# Reading substitutions in a minibinder against an acyl carrier protein

The target is an acyl carrier protein from Chitinimonas.

Target sequence: MPSLHDFSGKLLGFISRSFLDGDKQLTVETPLMELNILDSVSVFDIVDFISTEYRIRIPLEEIHPANFHSVVRLEELIFRLADGESGK

Starting minibinder: SPSLEELKKRRNEKKIKLLKELIEFYKENYGPPSPKLQKLIDKFLDAVEKGEEITDEILEEVYISLMRHRDEVEAKRKKKKKKQ

The predicted pose of the binder on its target:
């Protein structure tokens, strides 16, 4: 399983490159949906990024805008999923 | 090497696949769609079957409507548990 050591940093980098032209001081708490940095369809791109980079498949029930509100919310979700990986 | 247009097509196909999976999941777990949501789902699936272009606008409309439906059903379930 790929290391989650810098998950937040890698995800912040992906968001900055993909949606902000690399031009922002984002934090893990930045409210991405409220600031229109992400739209609803951006969720699909983030899901693909996480699957590709970490081989983590987010359950369909967790693909909801509340989990994608900020990087910290996504980090909490991903670490919760990684802790429960024994069923894989 | 893939052109820009081919890369956009591949990205679009991944979004379509995920949205189709979400639609099936929601039908199984959140009951029948409203008439408006069903019309949007039917339009989306018909366009996919015919090989028509699926715009981000169509994807967003269907996805947001699915999420709204989920929120409504979950709110009803919370009210039922509160009565017990």
């Amino acid at each position: 399983m790929p290391s989650l050591h810098d998950f937040s940093g890698k995800l912040l980098g992906f968001i900055s490159r993909s949606f902000l032209d690399g031009d922002k001081q984002l934090t893990v708490e930045t409210p991405l949906m409220e600031l229109n940095i992400l739209d609803s369809v951006s969720v699909f791109d983030i899901v693909d990024f996480i699957s590709t980079e970490y081989r983590i498949r987010i359950p369909l029930e967790e693909i909801h805008p509340a989990n994608f509100h900020s990087v910290v919310r996504l980090e909490e979700l991903i670490f919760r999923l990684a802790d429960g990986e024994s069923g894989k | 090497s893939p052109s820009l247009e081919e890369l956009k097509k591949r990205r679009n196909e991944k979004k379509i696949k995920l949205l189709k999976e979400l639609i099936e999941f929601y039908k199984e777990n959140y009951g029948p769609p409203s008439p408006k949501l069903q019309k949007l789902i039917d339009k989306f699936l018909d366009a996919v079957e015919k090989g028509e272009e699926i715009t981000d606008e169509i994807l967003e409309e269907v996805y947001i409507s699915l999420m709204r439906h989920r929120d409504e059903v979950e709110a009803k379930r919370k009210k039922k548990k509160k009565k017990q």

Nothing here is measured in a lab: both the structures and the effect of each substitution come from computational prediction.

## 1. Mutant I64W

With I64W, binding is predicted to weaken sharply. In the starting design, Ile64 on the binder's third helix rests against target Ser40. With tryptophan there, no reliable bound arrangement emerges. A plausible reading is that the large indole ring does not fit beside this small, polar serine. The starting design remains the parent.

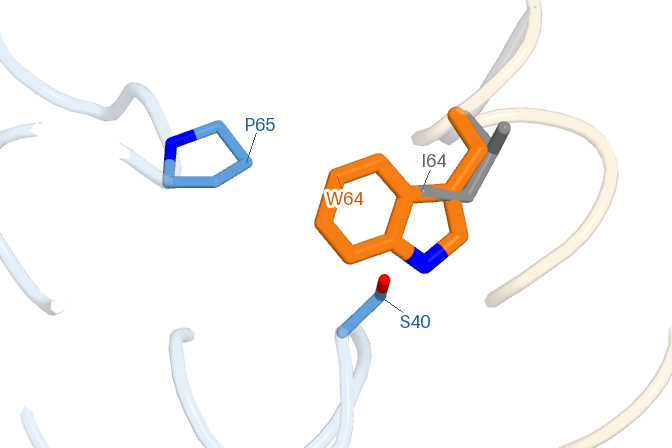
I64W laid onto the parent's pose near target Ser40 and Pro65, with the old side chain gray, the new one orange and target residues blue. In every panel, a dashed line is a polar contact in that particular model; the text follows the consensus of the predictions, so the two can differ.

## 2. Mutant I64D

With I64D in place, predicted binding rises. Where isoleucine only packs against target Ser40, aspartate hydrogen-bonds to it. A short carboxylate is a natural partner for a serine, which probably explains the gain, even though binder Leu22 loses its contact with target Phe44. This mutant becomes the parent.

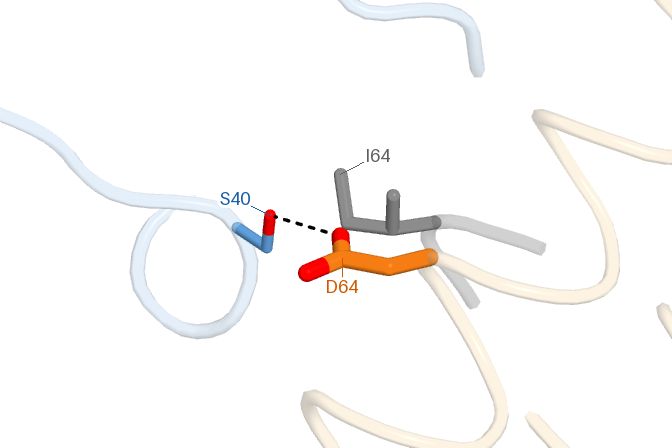
I64D beside target Ser40.

## 3. Mutant Y26L

With Y26L, the predicted affinity of the binder for the target falls steeply. Tyr26, on the binder's first helix, only grazes target Ile63, and leucine makes no consistent contact. Elsewhere, binder Glu60 and Arg70 pick up packing against target Val41 and Glu61, respectively. These contacts do not explain the drop; the tyrosine may instead support the binder's own fold. The parent keeps Tyr26.

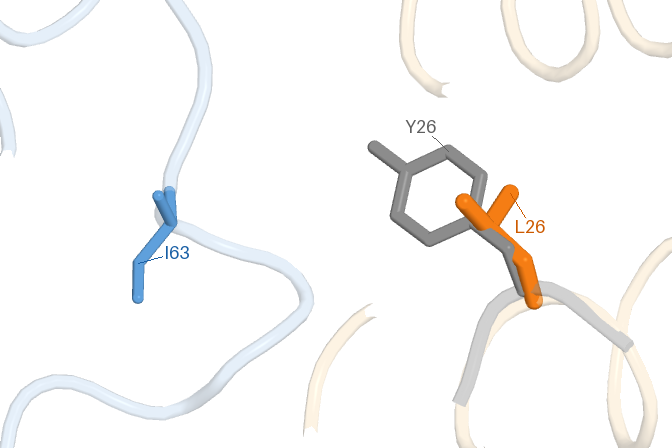
Y26L near target Ile63.

## 4. Mutant R70Q

With R70Q, binding is expected to hold steady. Arg70, on the binder's third helix, hydrogen-bonds to the backbone of target Glu61 and lies against target His64, both in a loop. Glutamine gives up the hydrogen bond and just brushes the histidine, so that bond appears dispensable in this parent. The substitution is not carried forward.

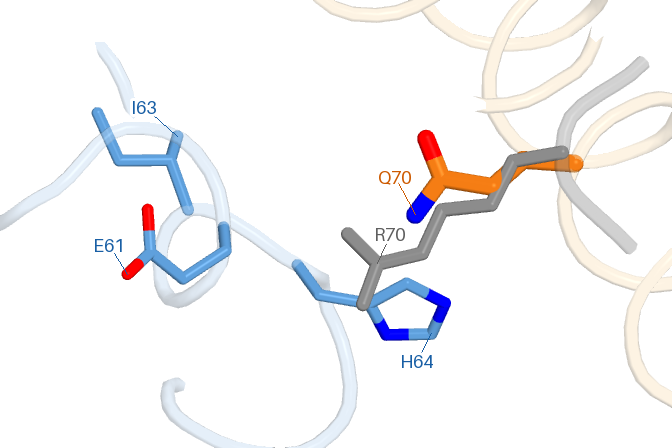
R70Q with target Glu61, Ile63 and His64.

## 5. Mutant R11Q/K15R/E60K

With R11Q/K15R/E60K in place, modelled binding rises. On the binder's first helix, Gln11 gives up the salt bridge that arginine makes with target Asp45. Arg15 keeps lysine's own bridge to Asp45, along with its packing on target Val41 and Phe44. On the third helix, Lys60 touches target Ser40 just as glutamate does. Binder Arg70 moves its hydrogen bond from the target's Glu61 backbone to His64, while binder Asp71 loses its bond to that histidine.

Arginine may suit Asp45 better, or the charge reversal at binder position 60 may suit this acidic face, but the effects cannot be separated. All three substitutions enter the parent.

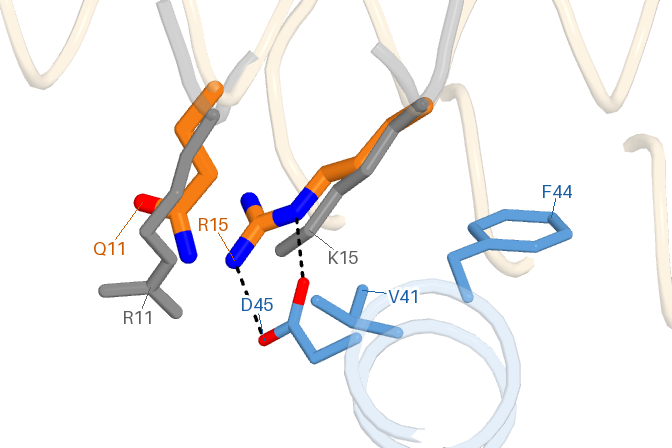
K15R and R11Q with target Val41, Phe44 and Asp45.

## 6. Mutant R15L/D56E/D64T

With R15L/D56E/D64T, the computed affinity for the target falls a long way. No dependable complex is predicted, so only the old contacts can guide us. Leucine cannot reproduce binder Arg15's salt bridge to target Asp45, threonine replaces the aspartate that bonds to target Ser40, and glutamate lengthens a side chain lying against target Val41. Disturbing the polar contacts on both helices could be the cause. The parent is unchanged.

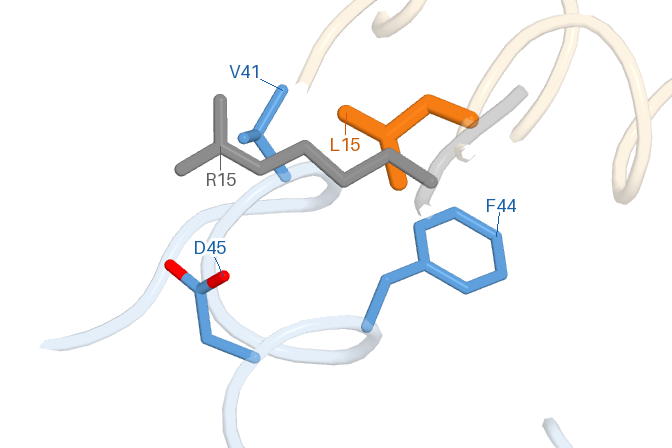
R15L with target Val41, Phe44 and Asp45.

## 7. Mutant L22W/F25K/K60E/R70H

With L22W/F25K/K60E/R70H, binding is predicted to weaken greatly, and the binder's placement becomes uncertain. In the parent, binder Leu22 packs against target Leu60 and Ile63, and binder Phe25 covers target Leu60 and Glu61. Tryptophan may crowd this largely hydrophobic patch, while lysine puts a charge on it. The mutant also restores an acid near target Ser40 and shortens the side chain bonded to target His64. No single substitution can be blamed, and none is kept.

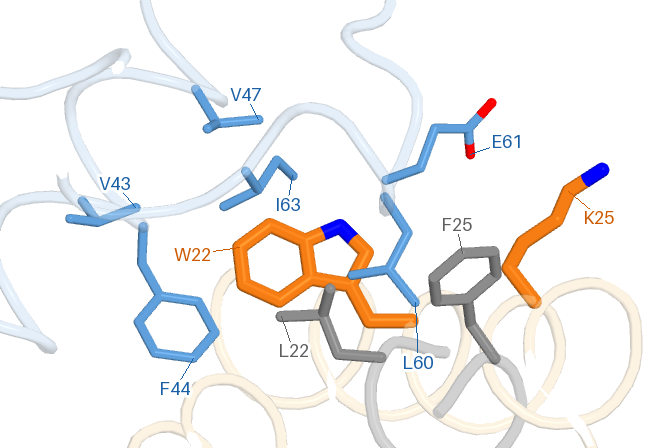
L22W and F25K with target Val43, Phe44, Val47, Leu60, Glu61 and Ile63.

## 8. Mutant K14R/L59F/Y63R/R70L

With K14R/L59F/Y63R/R70L in place, predicted binding falls heavily, again without a trustworthy pose. Binder Leu59 and Tyr63 both pack against target Phe44 in the parent, so extra bulk at one and a positive charge at the other could spoil the fit around that ring. Arg14 could in principle keep lysine's salt bridge with target Asp48, whereas the Leu70 side chain cannot hydrogen-bond to target His64. The parent stands.

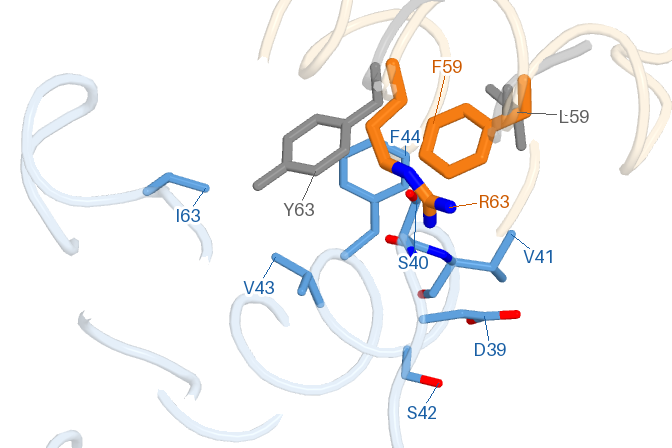
Y63R and L59F laid onto the parent's pose, with target residues including Ser40, Val41, Phe44 and Ile63.

## 9. Mutant L18W/L19M/L22Y

With L18W/L19M/L22Y, the binder's expected affinity for the target falls markedly. These leucines form a hydrophobic strip on the binder's first helix. Trp18 still touches target Phe44 but trades target Val47 and Ile63 for Leu60. Tyr22 keeps target Leu60 and also loses Ile63, while Met19 stays on Phe44. Binder Arg70 shifts its hydrogen bond back to the target's Glu61 backbone.

The bigger rings seem unable to settle where leucine does, although neither is tested alone. The leucines stay.

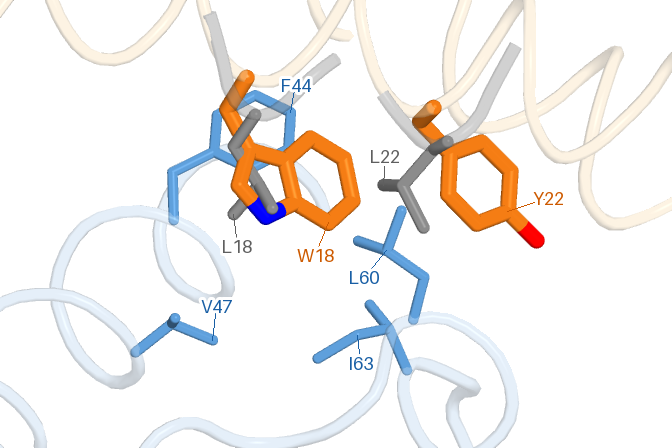
L18W and L22Y with target Phe44, Val47, Leu60 and Ile63.

## 10. Mutant E5K

With E5K, modelled binding holds steady. Position 5 lies near the start of the binder's first helix, and neither glutamate nor lysine makes lasting contact with the target. Reversing a charge this far from the interface appears to matter little. The parent keeps Glu5.

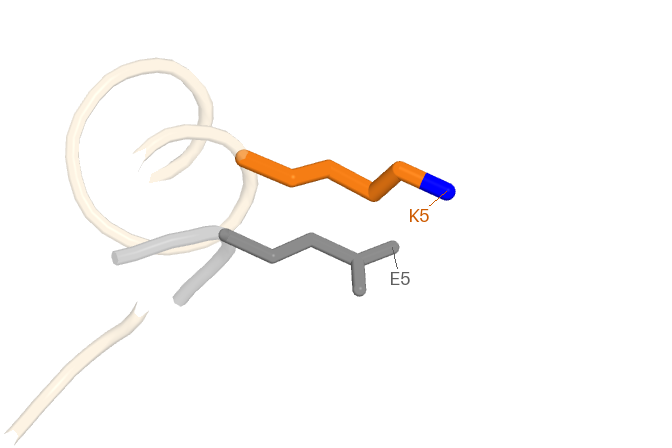
E5K, with no target residue close enough to be drawn.

## 11. Mutant R70T

With R70T in place, computed binding falls. Binder Arg70 packs against and hydrogen-bonds to target His64 in this parent, whereas threonine loses touch with the target. New packing of binder Leu22 on target Phe44 and binder Tyr63 on target Pro65 does not compensate. Since glutamine is tolerated in an earlier parent, reach may matter more here than positive charge. Arg70 is retained.

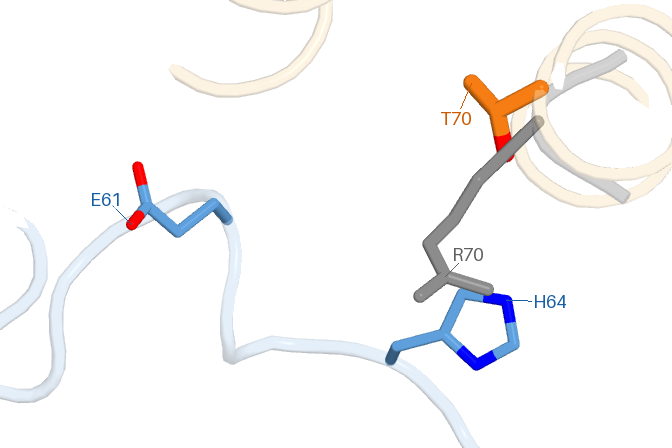
R70T with target Glu61 and His64.

## 12. Mutant D56K/L59I/Y63F/K76E

With D56K/L59I/Y63F/K76E, the predicted affinity of the binder for the target rises. All four sit on the binder's third helix. Phe63 keeps tyrosine's contacts with target Ser40 and Phe44 and adds target Ile63 and Pro65. Ile59 packs on Phe44 as leucine does, Lys56 largely withdraws from target Val41, and position 76 stays off the interface. Binder Leu22 regains target Phe44, binder Lys60 now lies on target Val41, and binder Arg70 exchanges its bond to target His64 for one to the Glu61 backbone.

Dropping the tyrosine hydroxyl may let the ring sit more snugly among nonpolar neighbors, but removing an acid at position 56 could also help. The whole set goes into the parent.

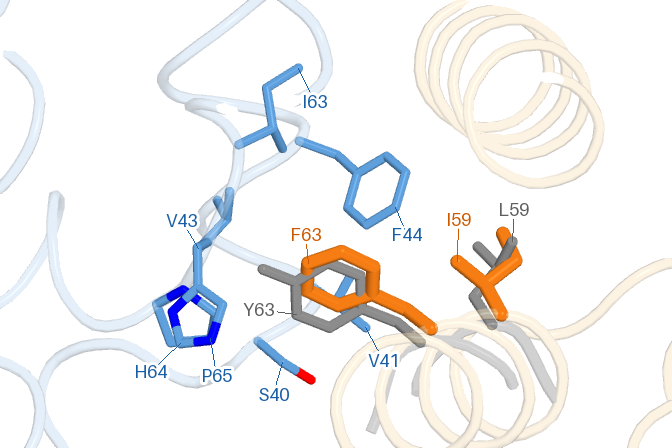
Y63F and L59I with target residues including Ser40, Phe44, Ile63 and Pro65.

## 13. Mutant R68E

With R68E, binding is predicted to hold steady. Although position 68 is on the binder's third helix, neither side chain engages the target consistently, which probably explains why the charge reversal is tolerated. The parent keeps Arg68.

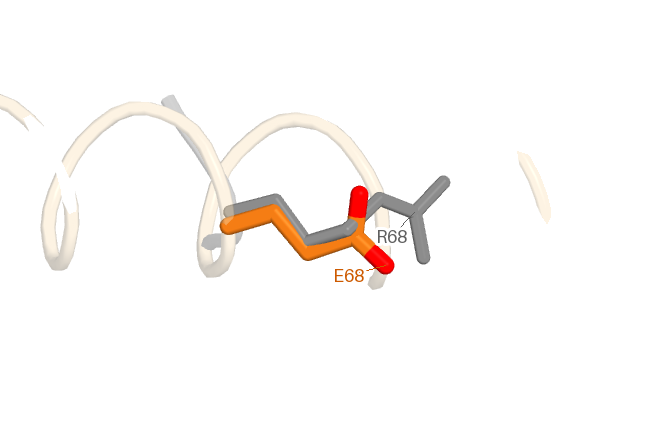
R68E, with no target residue near enough to show.

## 14. Mutant R15T/L22A/F25L/Y26L

With R15T/L22A/F25L/Y26L in place, expected binding falls sharply, and no convincing complex forms in the prediction. Every substitution shrinks a side chain on the binder's first helix. Threonine cannot form a salt bridge with target Asp45, alanine offers little to target Phe44, Leu60 and Ile63, and Leu25 removes a ring from target Leu60 and Glu61. Y26L is already damaging alone in mutant 3, so the cost of the others is unclear. None is adopted.

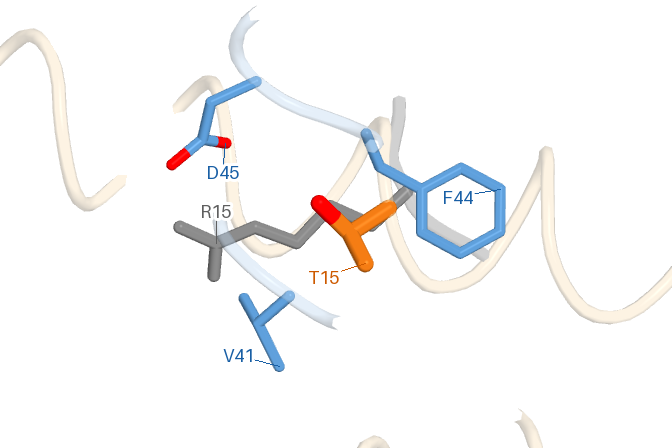
R15T with target Val41, Phe44 and Asp45.

## 15. Mutant R15H/L22F/D71Q

With R15H/L22F/D71Q, the modelled affinity for the target falls steeply. Binder His15 still packs on target Val41 and Phe44, but a hydrogen bond replaces the salt bridge to Asp45. Binder Phe22 touches the same residues as leucine, and Gln71 loses aspartate's hydrogen bond to target His64.

Packing also disappears between binder Leu18 and target Ile63, binder Glu21 and target Leu60, and binder Lys60 and target Val41. The larger Phe22 might be pushing its neighbors away, though the polar changes could contribute too. The parent remains as it is.

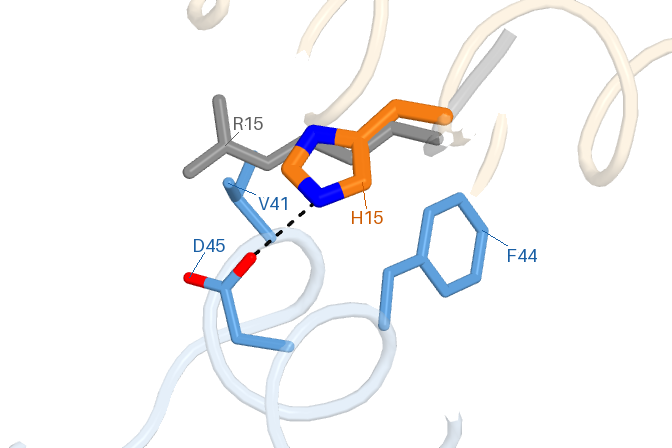
R15H with target Val41, Phe44 and Asp45.

## 16. Mutant R70D

With R70D, computed binding weakens. Aspartate loses arginine's hydrogen bond to the target's Glu61 backbone and scarcely reaches His64. Binder Asp71 also lets go of that histidine, and binder Phe63 loses target Ile63. As with threonine, the side chain seems too short, and a negative charge near target Glu61 may add a penalty. Arg70 stays.

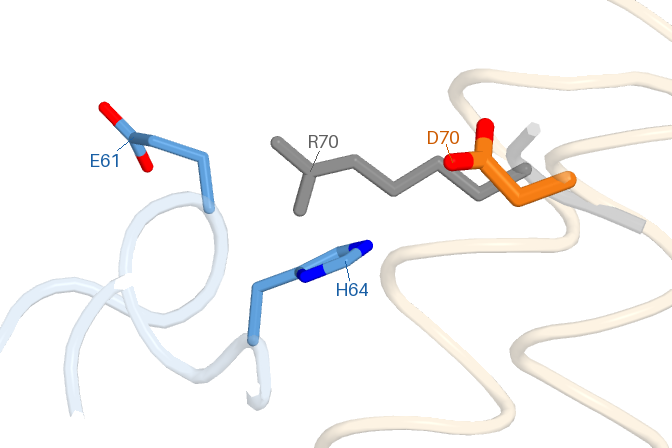
R70D with target Glu61 and His64.

## 17. Mutant R15W/L18M/K60T/F63W

With R15W/L18M/K60T/F63W in place, predicted binding stays level. Binder Trp15 keeps the packing on target Val41 and Phe44 and hydrogen-bonds to Asp45 in place of the salt bridge. Met18 loses target Ile63, while binder Trp63 keeps phenylalanine's contacts and adds target Val43. Thr60 leaves target Val41 and hydrogen-bonds to Ser40, as binder Asp64 loses that bond. Binder Ile59 shifts from target Phe44 to Val41, and binder Arg70 bonds to target His64 instead of Glu61.

Gains and losses may cancel, but a salt bridge at binder position 15 is evidently not essential in this combination. The parent is kept.

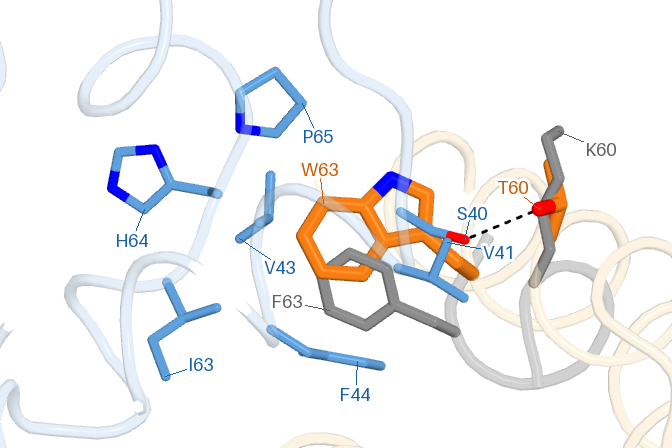
F63W and K60T with target residues including Ser40, Val41, Val43 and Phe44.

## 18. Mutant E21I/F25L/I59V/K60P

With E21I/F25L/I59V/K60P, the binder's predicted affinity for the target falls a long way. Binder Ile21 loses glutamate's salt bridge with target Arg57 and its packing on Leu60, which binder Leu25 now only grazes. Binder Val59 and Pro60 keep their contacts with target Phe44 and Val41, though proline can distort a helix. Binder Leu18, Leu22 and Met67 lose target Val47, Ile63 and His64, respectively. Loosening on both helices probably explains the result, and the parent is retained.

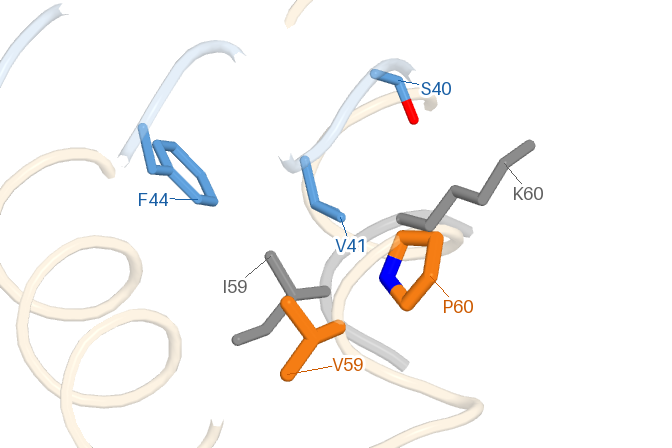
K60P and I59V with target Ser40, Val41 and Phe44.

## The best design and what the target wants

The best design is mutant 12, which carries R11Q/K15R/D56K/L59I/E60K/Y63F/I64D/K76E relative to the start. It is predicted to bind far better than the starting design, and its interface is modelled with confidence.

Final sequence: SPSLEELKKRQNEKRIKLLKELIEFYKENYGPPSPKLQKLIDKFLDAVEKGEEITKEIIKEVFDSLMRHRDEVEAERKKKKKKQ

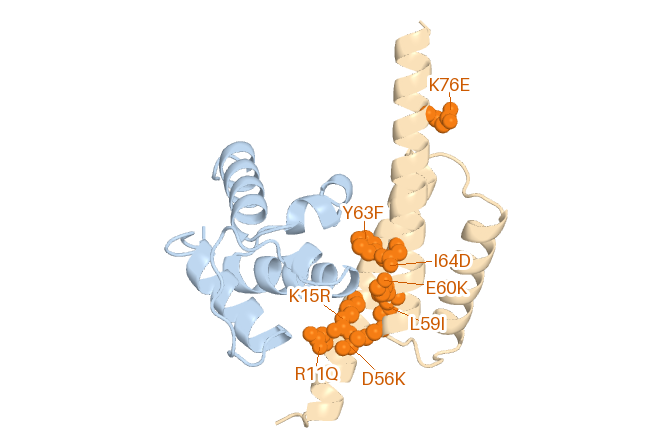
The final complex, with the target pale blue, the binder pale orange and side chains that differ from the start as orange spheres.

The predictions favor a closely fitted hydrophobic center around target Phe44, Val47, Leu60 and Ile63. The binder supplies it with leucines at 18, 19 and 22, phenylalanine at 25, an aliphatic residue at 59 and an aromatic ring at 63, with Met67 covering target His64 and Pro65.

Around that center, they favor matched polar groups. Binder Lys14, Arg15 and Glu21 pair with target Asp48, Asp45 and Arg57, respectively. Binder Asp64, the only substitution shown to help on its own, hydrogen-bonds to target Ser40. A long polar side chain at binder position 70, together with Asp71, suits the target's loop around His64.

The clearest things to avoid in the binder are tryptophan at 64, threonine or aspartate at 70, and leucine in place of Tyr26, despite how little that tyrosine touches the target. Resizing Leu22, replacing Phe25, charging position 63 and putting proline at 60 also look unfavorable, though that evidence comes only from combined substitutions. Charge reversals at binder positions 5 and 68 make little predicted difference.